Biochemist: The target is a bacterial HigA family addiction module antitoxin: MIEINRSFTPDWVSPPGDTIADLLEELNWTEAQLAEQLGFAANHVSLLINGKAAINEEIALKLERILGSTAAFWLNRETQYQAGLTRIEAENYKTEYSPVQA

The starting minibinder is: PSEHEKALLKYKRIMERRRARHEGPTGEVYQKVIELIEEYLENLDSPEVREKFLNFLKNLYDRTGDMIYEKMIKEVEEANN

In silico complex, binder last:
């Protein structure tokens, strides 16, 4: 039977940082090691992993070189994440402002 | 445990680490995946449990493009043939 995930389920997001963290674990790398490879401070990598810093084109190209996949993959994951955050914000506003149904 | 079971236990550990980083709906989704992995591993001979698991994973992959769901789908589909 198909699992049903309808409007009663809270909207959720899939941050690309979770994929970064998984890859670090597979490589047995620390965040500091990734920061060194990216040319960033270690706290910037932490922000990327936690979804608090955006993946722009420059970062996506570096992730492609260092962790693999493609820059397009990383940018698409970031786009889907930001769209998900926007949907959550729109749902919160809609709930607060929704008119009474007739 | 079989190599298939070891692979699924590895994915369960990955999902547990993700769950630990998240509160709210994202964490709830990861928790649900963990529960489905457990159910699958307890019912390896059930086509119904297998299809339930695959359908959930495919839905998540379609919504996110997250490669972990694609990897789990391949593992389950390859083990059944």
């Amino acid at each position: 039977m198909i699992e049903i995930n309808r409007s009663f389920t809270p909207d959720w997001v899939s941050p690309p940082g979770d994929t970064i963290a998984d890859l670090l674990e597979e490589l047995n790398w620390t965040e500091a090691q990734l920061a060194e490879q990216l040319g960033f401070a270690a706290n910037h990598v932490s922000l990327l992993i936690n979804g608090k810093a955006a993946i722009n084109e420059e970062i996506a190209l570096k992730l492609e070189r260092i962790l693999g996949s493609t820059a397009a993959f990383w940018l698409n994951r970031e786009t889907q994440y930001q769209a998900g955050l926007t949907r959550i914000e729109a749902e919160n506003y809609k709930t607060e402002y929704s008119p009474v149904q007739a | 445990p079989s190599e298939h079971e070891k692979a699924l236990l590895k994915y369960k550990r990955i999902m547990e680490r993700r769950r630990a980083r998240h509160e709210g709906p994202t964490g709830e989704v990861y928790q649900k995946v963990i529960e489905l992995i457990e159910e699958y591993l307890e019912n390896l001979d059930s086509p119904e449990v297998r299809e339930k698991f695959l359908n959930f994973l495919k839905n998540l992959y379609d919504r996110t493009g997250d490669m972990i769901y694609e990897k789990m789908i391949k593992e389950v589909e390859e083990a059944n043939n």

How does it sit?

Structural biologist: Its first helix faces the target's acidic D18, D22 and E25. Its middle helices gather around a target loop bearing W12, and its fourth reaches target F73. Every structure and binding change here is computed, with none measured.

Biochemist: In the opening round, is T64E worth pursuing for binding?

Structural biologist: Yes, it is predicted to bind far better and becomes the working design. In helix 3, threonine rests against target W12 and S14. Glutamate keeps the W12 contact and hydrogen bonds to S14, backbone included, which plausibly anchors the loop. Binder K71 also gains a salt bridge to target E26.

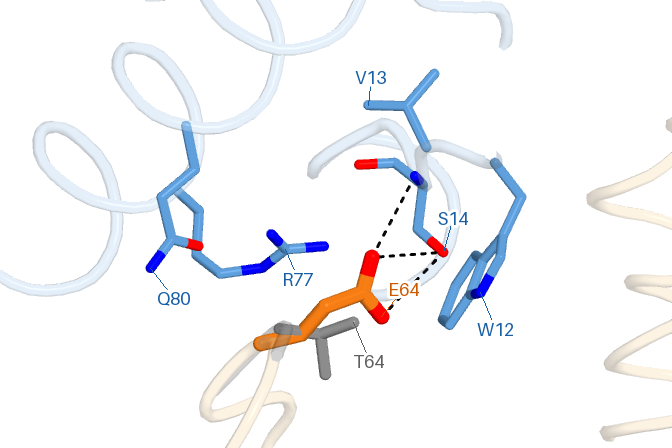
T64E beside target W12 and S14, with the old side chain gray, the new orange and target residues blue. These views use one predicted model apiece and draw its polar contacts as dashes; the text counts only contacts that most of the models share.

Biochemist: Tell me if E64H compromises binding.

Structural biologist: Yes, predicted binding weakens, so E64 stays. Histidine touches target W12 and V13 but gives up the S14 hydrogen bonds, which its ring may be poorly shaped to make.

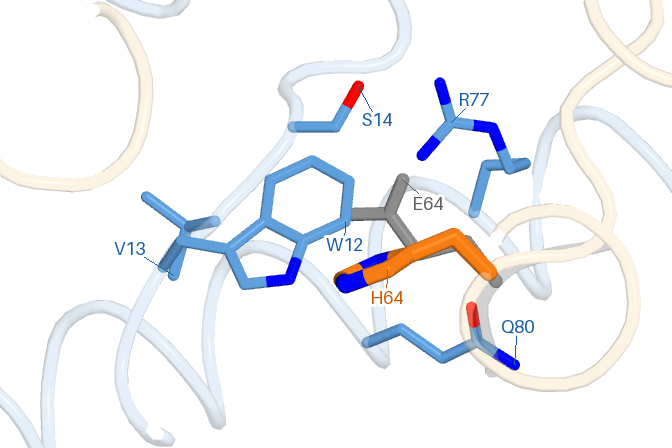
E64H beside target W12, V13 and S14.

Biochemist: Does T26F enhance binding?

Structural biologist: No, it sharply reduces modelled binding. In helix 2, threonine hydrogen bonds to the backbone of target V13. Phenylalanine trades that for contact with target W12 and V13, and may crowd the loop.

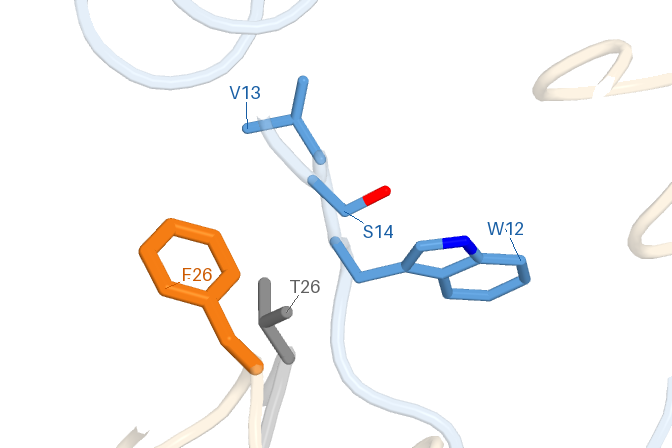
T26F beside target W12, V13 and S14.

Biochemist: Rate E28L as positive, negative or null for affinity.

Structural biologist: Most likely positive, by prediction, and it is carried forward. The helix 2 glutamate only grazes target P10, and leucine makes no lasting contact, so the contacts don't explain the gain.

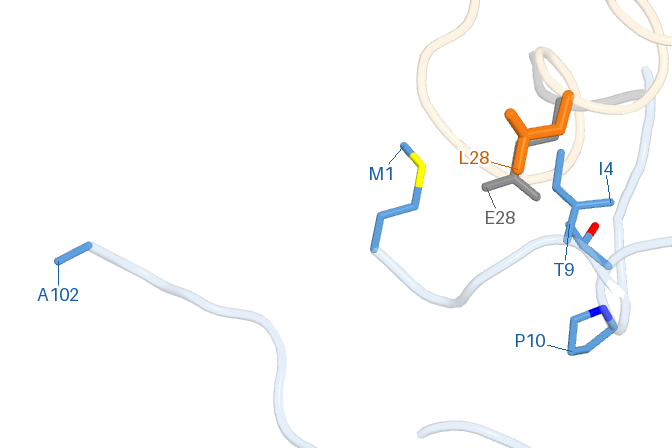
E28L with target I4, T9 and P10.

Biochemist: How would you characterise the impact of R18M on the bound state?

Structural biologist: The modelled complex is strongly destabilised. In helix 1, arginine lies against target D18, hydrogen bonds to T19 and forms a salt bridge with D22. Methionine lacks the charge this acidic patch probably needs, though the variant cannot be placed reliably.

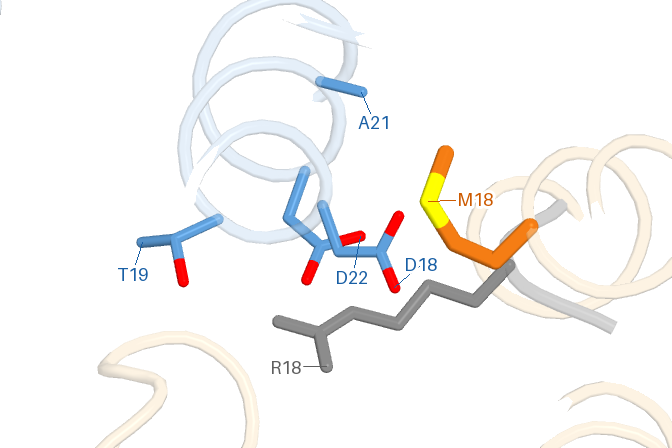
R18M with target D18, T19 and D22.

Biochemist: I need a binder at least as good as the working design. Does I14K with T26V clear that bar?

Structural biologist: Yes, it is predicted to surpass it, and both mutations are kept. In helix 1, isoleucine simply touches target D22, while lysine adds a hydrogen bond to its backbone and salt bridges to target E25 and E26. Valine gives up threonine's bond to target V13 and nestles against W12 and S14. This round cannot divide the credit.

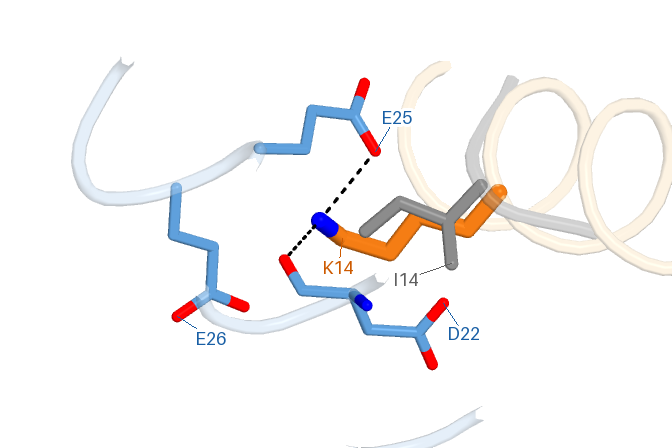
I14K beside target D22, E25 and E26.

Biochemist: Is L60D worth pursuing?

Structural biologist: No, it is expected to bind far worse. The helix 3 leucine leans on target W12, whereas aspartate finds no stable partner. A short, charged side chain is probably a poor neighbour for that aromatic ring.

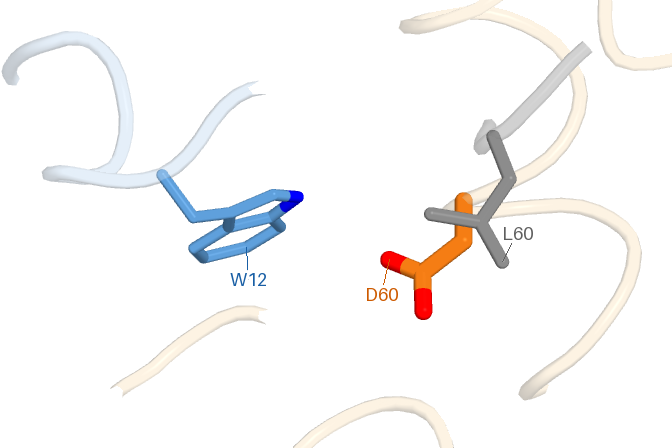
L60D beside target W12.

Biochemist: Tell me if E64W compromises binding.

Structural biologist: Yes, severely, in the prediction. Tryptophan still touches target W12, S14 and Q80, and adds V13, but the S14 hydrogen bonds vanish. As with histidine, ring packing seems a poor substitute for them.

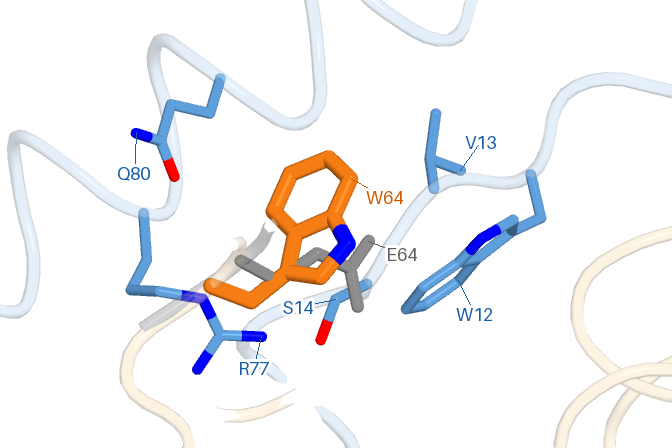
E64W beside target W12, V13, S14 and Q80.

Biochemist: Does R18V with I68L enhance binding?

Structural biologist: No, computed binding falls steeply. Valine cannot reproduce arginine's salt bridge to target D22, a residue that binder I68, in helix 4, only brushes. Losing arginine is the likelier cause given R18M, but the mutations come together and the variant has no dependable pose.

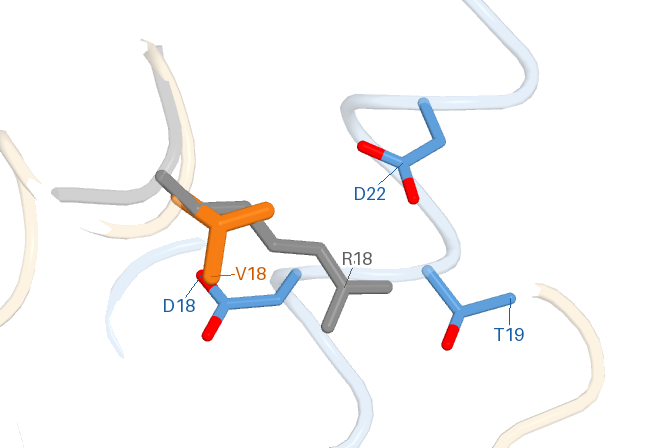
R18V laid onto the earlier design's pose, with target D18, T19 and D22.

Biochemist: Rate R18N with E64Q for affinity.

Structural biologist: Strongly negative, the model suggests. Asparagine replaces the salt bridge to target D22 with a hydrogen bond, while glutamine retains the bonds to target S14. Each mutation removes a charge, so charge may matter at either position or both.

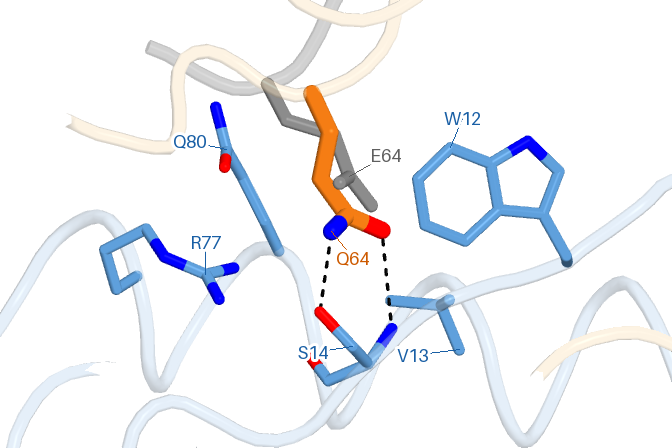
E64Q beside target W12, V13 and S14.

Biochemist: What does Y30S do to the bound state?

Structural biologist: It greatly destabilises the predicted complex. From helix 2, tyrosine lies against target D18 and hydrogen bonds to it. Serine also has a hydroxyl but is apparently too short to reach, and the binder changes position.

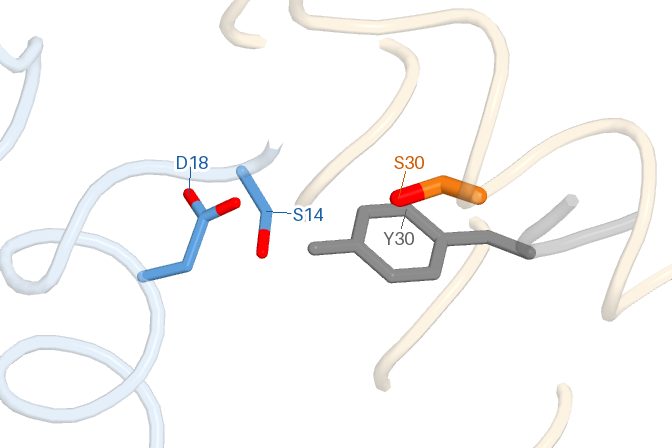
Y30S with target S14 and D18.

Biochemist: Does P25Y at least match the working design?

Structural biologist: No, its predicted binding falls short. Proline, early in helix 2, touches target P10, and tyrosine spreads onto I2, T9 and W12 as well. That broader contact doesn't explain the decline; perhaps proline's rigidity helps.

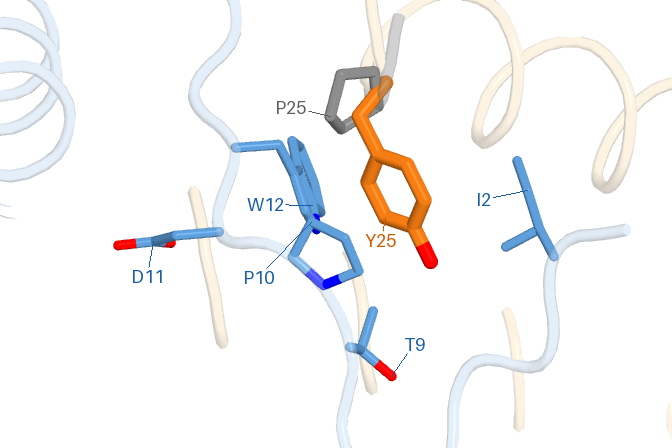
P25Y beside target I2, T9, P10 and W12.

Biochemist: Is K71R worth pursuing?

Structural biologist: Not for binding, which is predicted to be about the same, so K71 stays. Either side chain forms a salt bridge from helix 4 to target E26, suggesting that the two positive groups are interchangeable here.

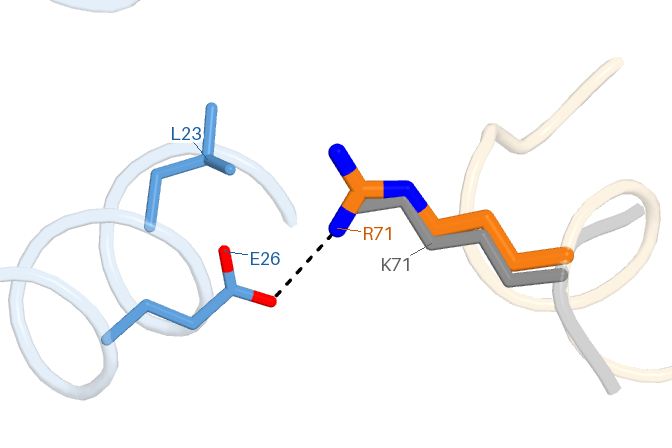
K71R beside target L23 and E26.

Biochemist: Tell me if V26F compromises binding.

Structural biologist: Yes, modelled binding suffers badly. Valine fits against target W12 and S14, but with phenylalanine the binder moves and the ring meets target I88 instead. Together with T26F, this suggests room for only a compact side chain.

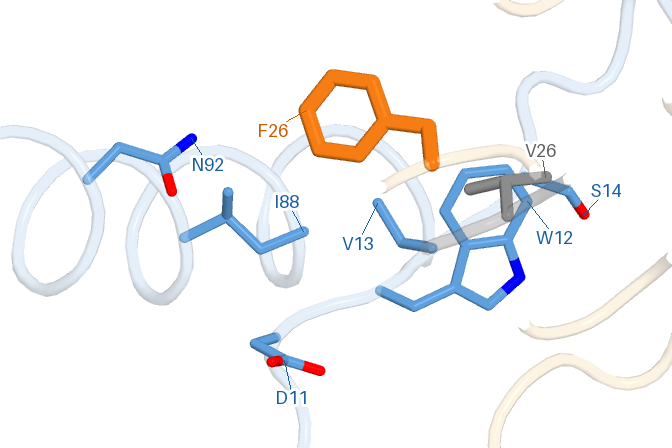
V26F with target W12, S14 and I88.

Biochemist: Does R21K with V29S enhance binding?

Structural biologist: No, expected binding is much reduced. In helix 1, lysine keeps arginine's salt bridge to target D18 but loses its contact with I49. In helix 2, serine keeps valine's contact with target W12, loses I4 and hydrogen bonds to the V13 backbone. The pose also changes, and binder K14 loses its hold on target D22. Either mutation could be responsible.

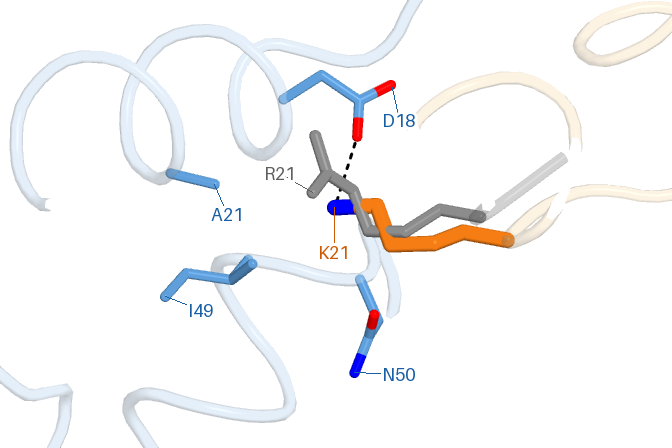
R21K with target D18 and I49.

Biochemist: Rate K14A as positive, negative or null.

Structural biologist: Most likely null for predicted affinity, so K14 stays. Alanine loses the salt bridges to target E25 and E26 and scarcely reaches D22, so those interactions seem dispensable. That hints that T26V drove the earlier joint gain, though it is never tried alone.

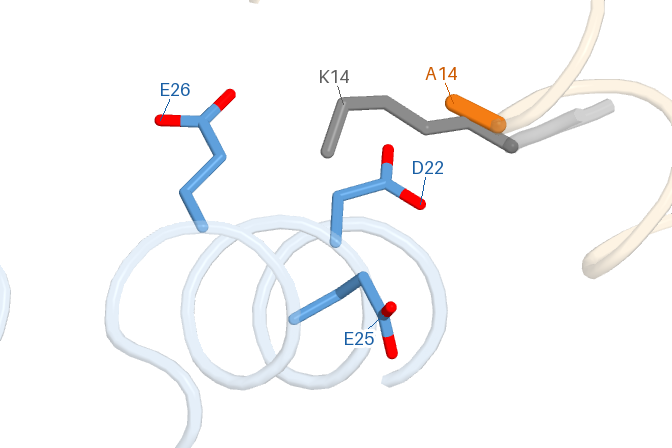
K14A with target D22, E25 and E26.

Biochemist: How would you characterise the impact of M67E on the bound state?

Structural biologist: It is destabilised in the model. From helix 4, methionine lies across target T19, L23 and F73. Glutamate keeps only F73 of these and hydrogen bonds to target S69, probably too little compensation for putting a charge on a largely hydrophobic patch.

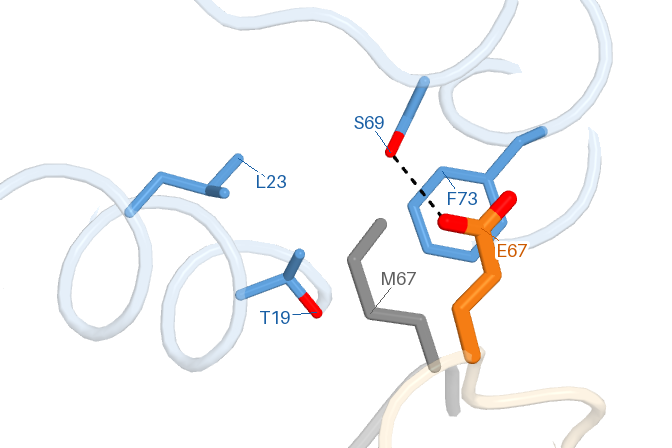
M67E beside target T19, L23, S69 and F73.

Biochemist: Which design comes out best overall?

Structural biologist: The one carrying I14K, T26V, E28L and T64E, predicted to bind far better than the start, with a confidently modelled interface: PSEHEKALLKYKRKMERRRARHEGPVGLVYQKVIELIEEYLENLDSPEVREKFLNFLKNLYDREGDMIYEKMIKEVEEANN

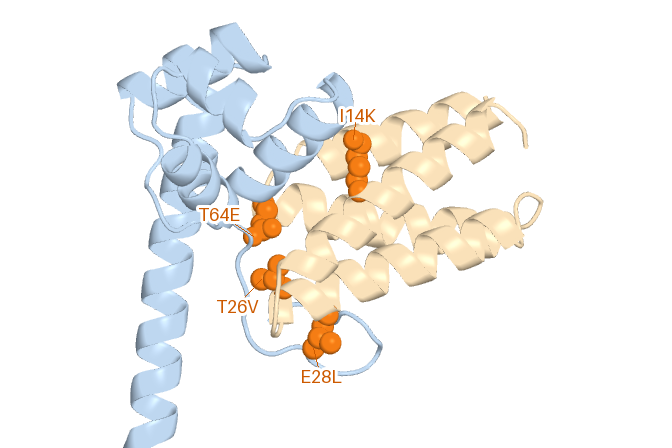
The final complex, with the target pale blue, the binder pale orange and side chains that differ from the start as orange spheres.

Biochemist: What does this target want from a binder?

Structural biologist: Around the target's W12 loop, the predictions favor hydrophobic side chains, notably the binder's compact V26 and its L60, with E64 hydrogen bonding to target S14. Against target D18 and D22, they favor the binder's positive R18 and long, hydrogen-bonding Y30. Binder M67 suits the nonpolar patch at target L23 and F73. Binder P25 and L28 are preferred for less clear reasons, and R21 and V29 seem worth keeping, though they are judged only together. Binder position 14 tolerates alanine, and 71 takes lysine or arginine.

In the binder, the predictions argue against rings at 26 or 64, acids at 60 or 67, losing the charge at 18 and shortening 30. A side chain that touches more of the target is not necessarily expected to bind it better.